Mutations in a minibinder against a universal stress protein

Our target is a universal stress protein from Enterobacterales: MANKYLVAIDLLEDNRIQRMIADIQFLGSKPENYFHFITVMPNLRSLEAYGLNCDSPSVVEKKQQALILLTEKLERCVKQQFNLPKEQYQCHAVIGTPNYNILELAENIDADTIIIGSSSRNQRNILLGSTADYIVNNTSRSVMVIRK

We start from this 72-residue minibinder: MKTALEIIEQLPAEPSELIPAPRKVIDIDHNDDDPDLADAEIIFRKNGKKNSISLKIDMEKEEYTYEYEEEN

This is the structural model for those sequences.
Amino acid sequence: MANKYLVAIDLLEDNRIQRMIADIQFLGSKPENYFHFITVMPNLRSLEAYGLNCDSPSVVEKKQQALILLTEKLERCVKQQFNLPKEQYQCHAVIGTPNYNILELAENIDADTIIIGSSSRNQRNILLGSTADYIVNNTSRSVMVIRK
Amino acid sequence: MKTALEIIEQLPAEPSELIPAPRKVIDIDHNDDDPDLADAEIIFRKNGKKNSISLKIDMEKEEYTYEYEEEN
């Protein structure tokens, strides 16, 4: 049976992406597996941090332009880093709260497993980063956390 | 050389038969000082109780040790 993965990508955290590459490529070597990649930008004030330039005059048009550019940035990242066949994945860009949007997409696609990175080390009495910790505690789906 | 996830997926019948097919959490913590080493934890529920398998993985040697624990 095909496995559906939802992979949360933080485009500002290159180290998290780098830690995932080998594992995602291993999973993607199985042609029955399918991936949804999601990135969540918190708000339009973050555009500069993502290296995006939106010069539209209205907030509505600026948001639409930002989503297009963010999707293109995610598509380039996934193509360059994970080397997956195009038929094995699709990309989703969202502006909003990571916690809510990751869980909502996982529900809508009926994901088997959510894959998320964390910069937090697993130290005694220190758990996950806030997004990864929230996902682990608020889904009935399998979760894979890849640290560092 | 194998990735930590590849080692986990290729576990022999013990411990792999301890892990049910439903929901599980896989936590892979790569070692900062040695990129060939990782600690992993597989957390799942069995008969309503939390269970975990903790692994120490050497990705270059393709070796691991594990410890199984069931919480009361």
């Amino acid at each position: 049976m095909a496995n559906k993965y939802l992979v949360a990508i933080d485009l500002l955290e290159d180290n998290r992406i780098q830690r995932m590459i080998a594992d995602i490529q291993f999973l993607g070597s199985k042609p029955e597996n399918y991936f949804h990649f999601i990135t969540v930008m918190p708000n339009l004030r973050s555009l500069e941090a993502y290296g995006l330039n939106c010069d539209s005059p209205s907030v509505v048009e600026k948001k639409q332009q930002a989503l297009i550019l963010l999707t293109e940035k995610l598509e380039r990242c996934v193509k360059q880093q994970f080397n997956l066949p195009k038929e094995q994945y699709q990309c989703h860009a969202v502006i909003g709260t990571p916690n809510y949007n990751i869980l909502e997409l996982a529900e809508n696609i009926d994901a088997d497993t959510i894959i998320i990175g964390s910069s937090s080390r697993n130290q005694r009495n220190i758990l996950l980063g806030s997004t990864a910790d929230y996902i682990v505690n608020n889904t009935s789906r399998s979760v894979m956390v890849i640290r560092k | 050389m194998k990735t930590a996830l590849e080692i986990i997926e290729q576990l022999p019948a013990e411990p792999s038969e301890l892990i049910p097919a439903p929901r599980k959490v896989i936590d892979i913590d790569h070692n900062d000082d040695d990129p060939d080493l990782a600690d992993a934890e597989i957390i799942f529920r069995k008969n309503g109780k939390k269970n975990s398998i903790s692994l120490k993985i050497d990705m270059e040697k393709e070796e691991y040790t594990y410890e199984y624990e069931e919480e009361n």

All the structures and binding effects here are computed rather than measured, so they may be mistaken.

Let's begin with D27E. If tested, it should come out about level with the starting design, our parent. On the binder's first strand, D27 lies against target V145 and forms a salt bridge with target R147. The longer glutamate keeps both and also reaches target R121, yet the extra bridge brings no clear gain. We keep the parent.

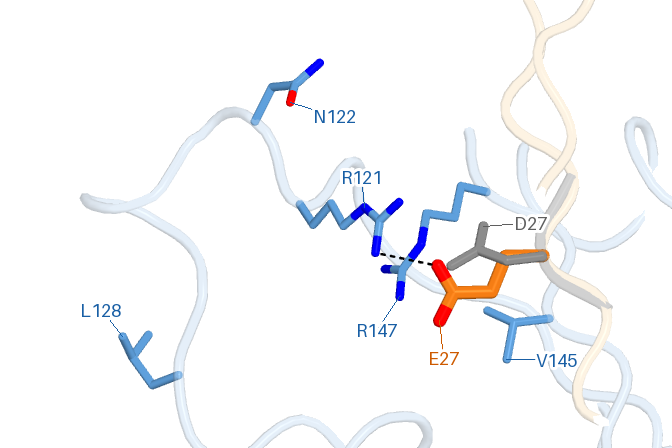
D27E near target R121, V145 and R147, with the old side chain gray, the new one orange and the target's residues blue. The close-ups each come from a single predicted structure, whose polar contacts are dashed; the description keeps to bonds found in a majority of the models.

The next design pairs P12M with K24L, a change predicted to help binding. Position 12, in the binder's first helix, makes no lasting target contact either way. Strand position 24 hydrogen-bonds to target S142 and V143 through its backbone, before and after. Binder D27 and D29 also gain contacts with target R121. Removing a lysine may suit this arginine-rich surface, but we can't separate the two mutations. Both go into the new parent.

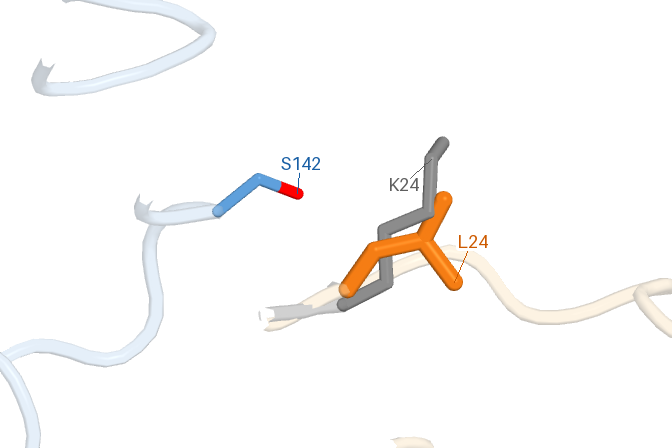
K24L beside target S142.

For L24S with D29F, the computed result is far weaker binding. In the parent, L24 supplies those backbone bonds and D29 makes a salt bridge with target R121. Phenylalanine cannot pair with a charge, and serine may support the strand less well. This design can't be placed reliably on the target, so those remain guesses, and we keep neither.

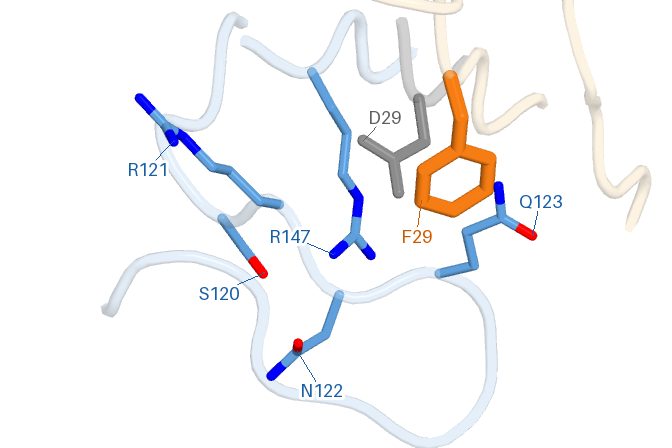
D29F among target R121, N122 and R147.

With A4L and D27P introduced, predicted affinity falls sharply. Binder A4 only grazes target D23, while D27 bridges target R121 and R147. No trustworthy complex emerges for the new design. Proline removes the charge and restricts the backbone, which could distort the strand, though the bulkier leucine may contribute. The parent stays.

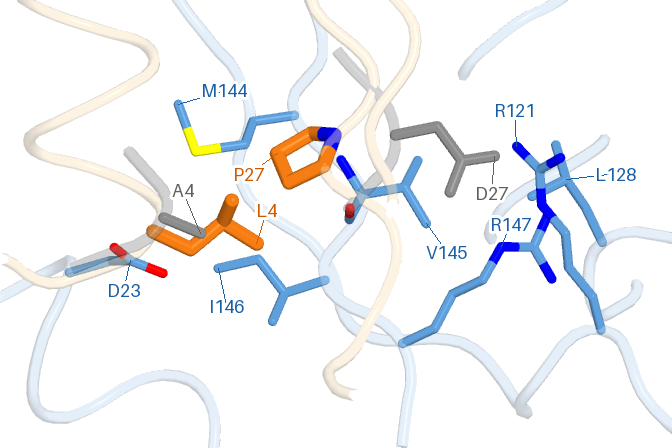
D27P and A4L laid onto the parent's pose, with target D23, R121, V145 and R147.

Now take L5Y alone. Against the parent, it is predicted to bind better. This helix residue sits among target D23, F26, L27 and M144, with its backbone hydrogen-bonded to that aspartate. Tyrosine keeps the same partners, so perhaps its broad ring fills this largely hydrophobic patch more fully. Binder D27 also picks up contact with target V145. We carry Y5 forward.

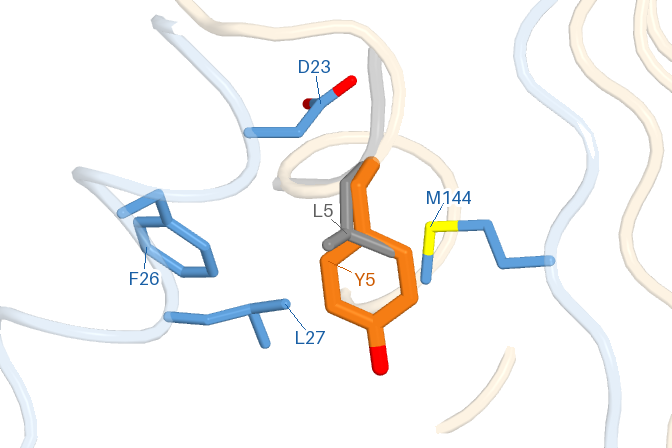
L5Y among target D23, F26, L27 and M144.

If E6I and H30M are tested together, they should land far behind this new parent. Binder E6 rests on target F26, and binder H30 on target R19. Both mutations trade a polar side chain for a hydrophobic one, but without a dependable model of the complex we can't say what replaces those contacts, or which mutation matters. Neither is kept.

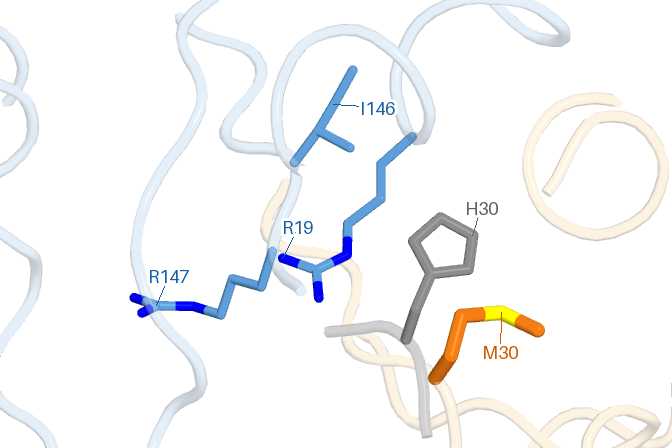
H30M near target R19, I146 and R147.

The combination of T3F and D27F is expected to hurt binding badly. Binder T3, just before the helix, touches target A22 and hydrogen-bonds to target D23. Phenylalanine there finds no stable contact, and the binder's Y5 backbone loses its bond to that aspartate too. Binder F27 still lies on target V145 and R147, but cannot form salt bridges. Polar contacts disappear at both sites, and we stay with the parent.

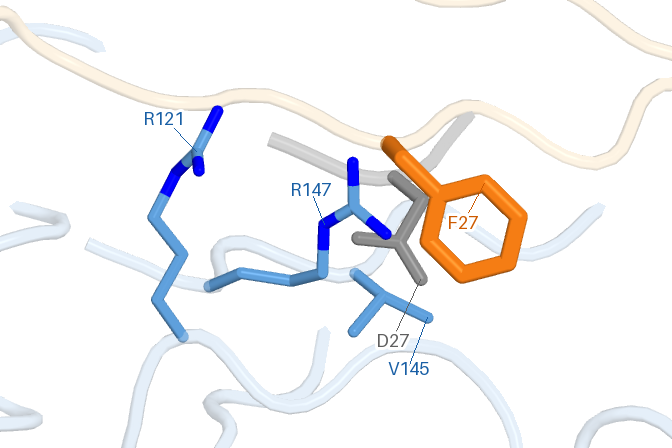
D27F with target R121, V145 and R147.

For Y5F with E9D, the calculation gives weaker binding. Binder F5 keeps tyrosine's neighbours but lacks the hydroxyl, and its backbone bond to target D23 is gone. Further along the helix, D9 touches target F26 and bridges target K30, just as glutamate does. The missing bond may be the cost, although the shorter acid could matter too. We drop both.

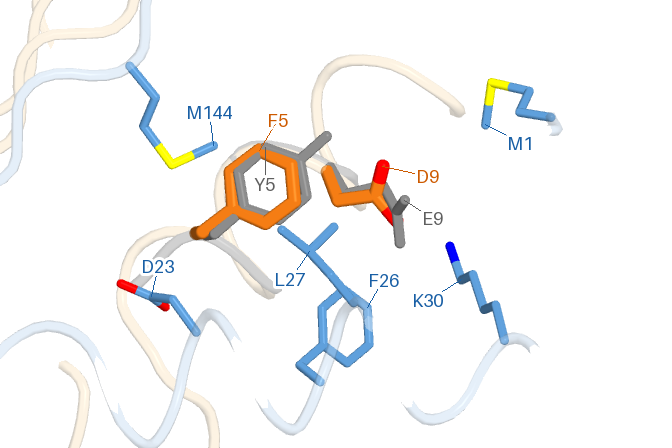
Y5F and E9D with target D23, F26, L27, K30 and M144.

With T3E and Y5I in place, modelled affinity drops a long way. Binder E3 still touches target A22, but puts a negative charge beside target D23, where threonine offers a hydrogen bond. Binder I5 loses both the backbone bond to that aspartate and the contact with target L27. Repulsion and poorer packing are both plausible causes, and the parent stands.

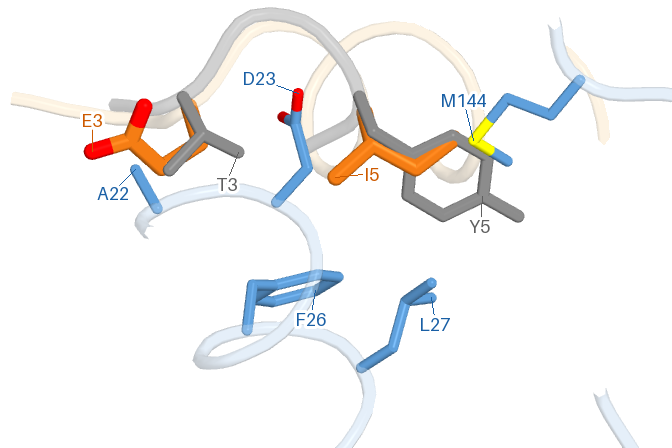
Y5I and T3E with target A22, D23, F26, L27 and M144.

Next comes A4W, which is predicted to be far worse than the parent. Where alanine hardly reaches the target, tryptophan hydrogen-bonds to target D23 and leans on target M144. However, binder T3 and the Y5 backbone both lose their bonds to that aspartate, and T3 leaves target A22. The large ring seems to make its own contacts by disrupting a more valuable arrangement. We keep alanine.

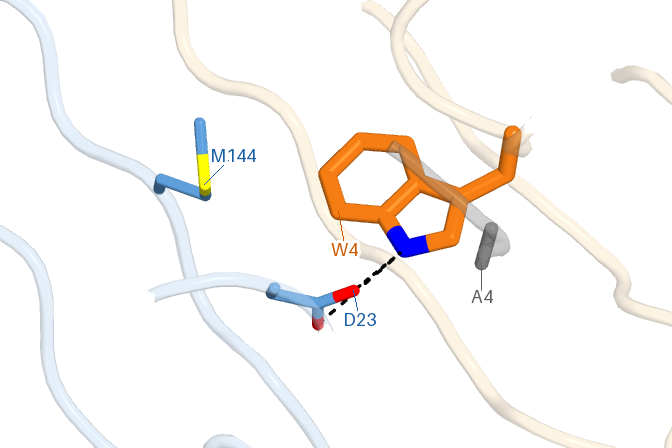
A4W beside target D23 and M144.

If we test I26P, it should finish far behind the parent. Binder I26 rests on target M144 and pairs its backbone with target V143 and V145, as neighbouring strands do in a sheet. Proline has no amide hydrogen to donate, so it probably breaks that pairing, though there is no reliable bound structure to inspect. Isoleucine stays.

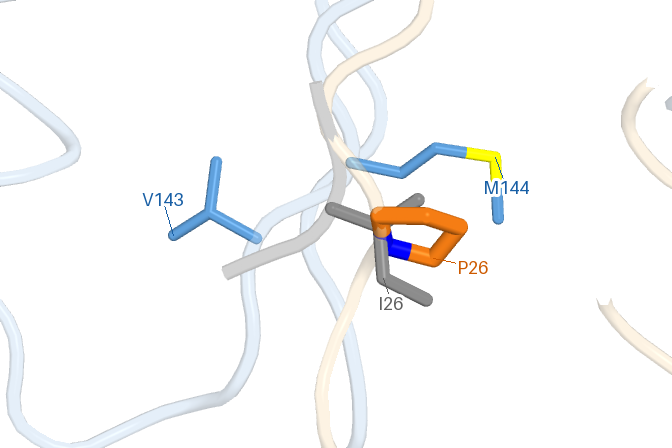
I26P laid onto the parent's pose beside target V143 and M144.

Combining T3W with Y5L is predicted to hurt binding severely. Binder W3 lies against target A22 and F26 and bonds to the backbone of that alanine, but gives up threonine's bond to target D23. Binder L5 keeps its neighbours while losing its backbone bond to the same aspartate. We have already seen leucine trail tyrosine here, so tryptophan need not explain the whole loss. Neither goes forward.

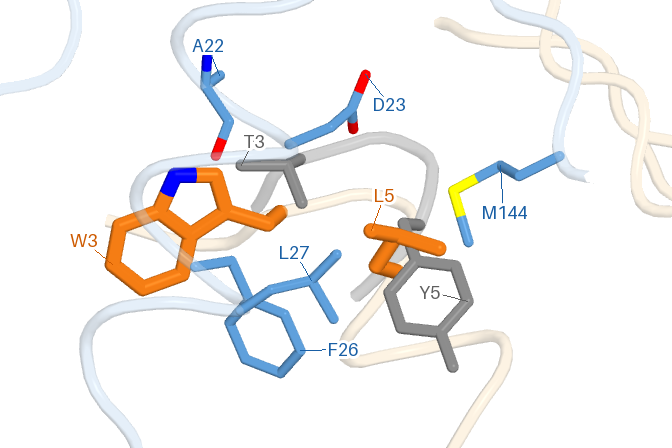
Y5L and T3W among target A22, D23, F26, L27 and M144.

For T3S with D27Y, computed binding is essentially unaltered. Serine preserves the hydroxyl and its bond to target D23, and the binder's A4 backbone adds another. Binder Y27 lies on target V145 and R147 without the old salt bridges, while binder D29 now bridges that arginine. This suggests the charge at 27 is dispensable when other contacts compensate. With no clear gain, the parent remains.

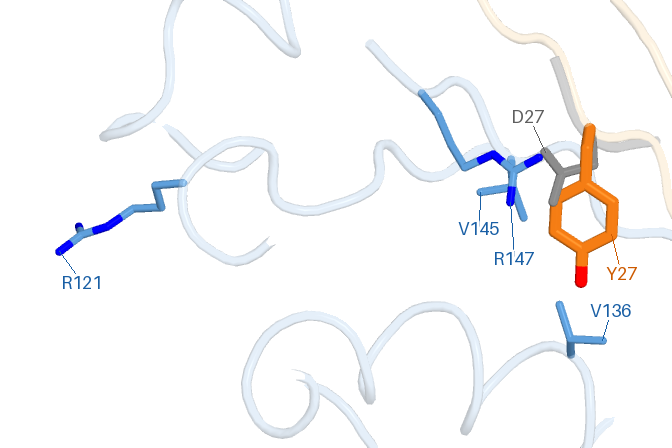
D27Y with target R121, V136, V145 and R147.

With E6D and D27N introduced, expected affinity falls steeply. Binder D6 leaves target F26 for a salt bridge with target K30. Neutral N27 still touches target R147, but loses its salt bridges and its contact with target V145. Meanwhile binder T3 and Y5 lose their bonds to target D23, and binder E9 comes off target F26. The helix may be seated less well, but we can't assign that to one mutation. Both are set aside.

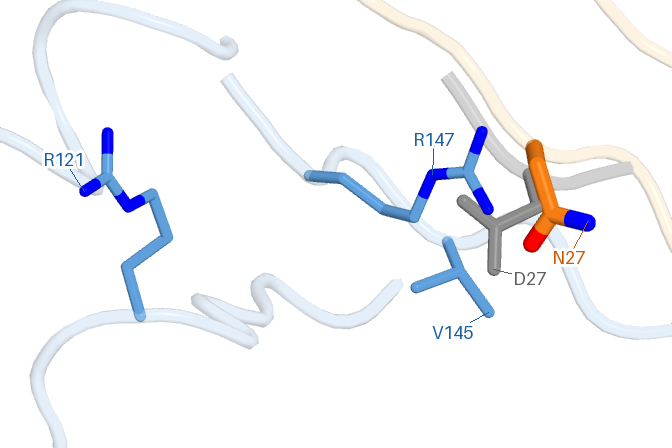
D27N near target R121, V145 and R147.

Now consider I26Y. Compared with the parent, its predicted binding is worse. Tyrosine retains the backbone bonds to target V143 and V145 and the contact with target M144, while neighbouring binder D27 slips off target V145. That explains little, though a compact, branched side chain may simply fit this strand better. We keep I26.

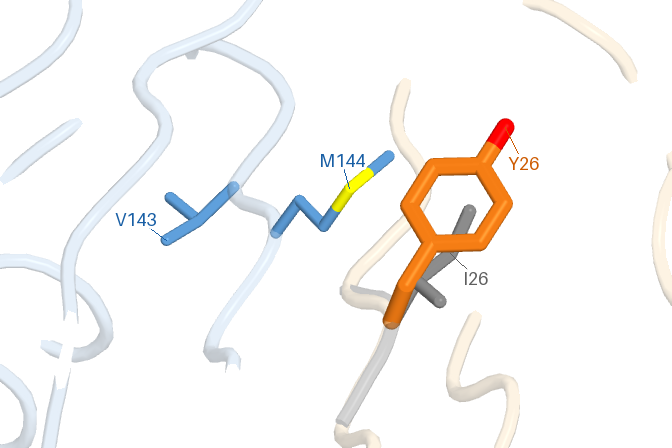
I26Y beside target V143 and M144.

If L11A and P22G are tested together, they should come out ahead of the parent. Helix position 11 has no persistent target contact, and loop position 22 only brushes target S142, before and after. Elsewhere, the binder's A4 backbone gains a bond to target D23, while binder D27 loses touch with target V145. A more flexible loop or a smaller helix residue might let the binder settle differently, but direct contacts don't explain the gain. Both mutations enter the parent.

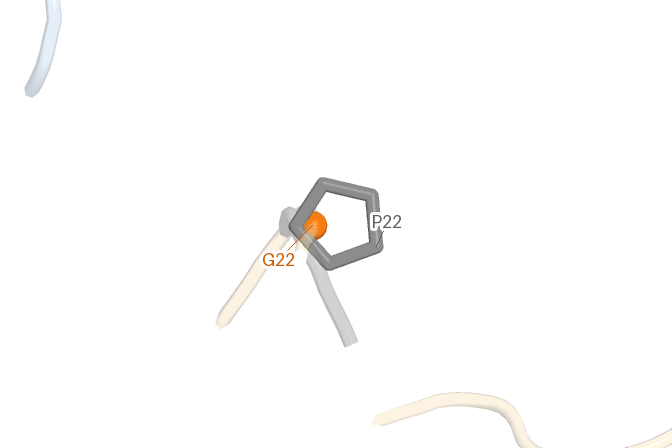
P22G, with no target residue close enough to be drawn.

The E6R change is predicted to hurt binding. Arginine rests on target F26 as glutamate does, but contacts at the binder's tip shift: M1 meets target A22 and Q25, and T3 trades packing against target D23 for target F26. A positive charge may be unwelcome near target K30, although the contacts don't establish that. We retain E6.

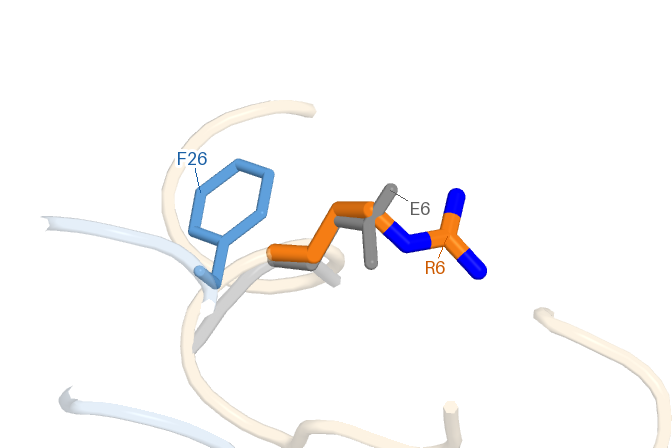
E6R beside target F26.

The best design overall therefore carries L5Y, L11A, P12M, P22G and K24L. It is predicted to bind far better than the start, and its interface is modelled with confidence.

Here is its sequence: MKTAYEIIEQAMAEPSELIPAGRLVIDIDHNDDDPDLADAEIIFRKNGKKNSISLKIDMEKEEYTYEYEEEN

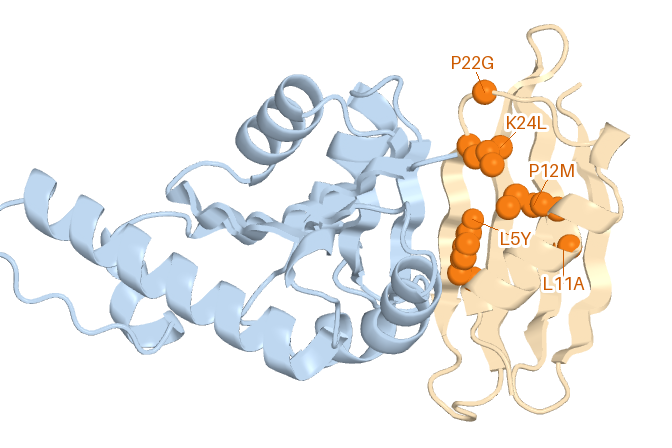
The final complex, with the target pale blue, the binder pale orange and side chains that differ from the start as orange spheres.

So what does this target want? The predictions favor a binder helix that begins against target D23. That means a small hydroxyl-bearing residue at binder position 3, a small alanine at 4, and tyrosine at 5 over target F26, L27 and M144. They also favor keeping glutamates at binder positions 6 and 9, both against target F26, with the latter bridging target K30.

Alongside the helix, they favor a binder strand whose backbone at 24, 26 and 28 pairs with target V143, V145 and R147, with leucine at 24 and isoleucine at 26. Binder R23, never varied, holds the target backbone nearby, and binder acids at 27, 32 and 41 meet the target's R121, R147 and K148, though position 27 allows some latitude. Alanine at 11 and glycine at 22 are supported only as a pair, as are methionine at 12 and leucine at 24.

The predictions argue against proline in the strand, tyrosine at 26, great bulk at 4 and arginine at 6. From paired mutations, they also caution against large or acidic residues at 3 and hydrophobic replacements at 29 and 30. Above all, they favor preserving the strand pairing and the hydrogen bonds around target D23.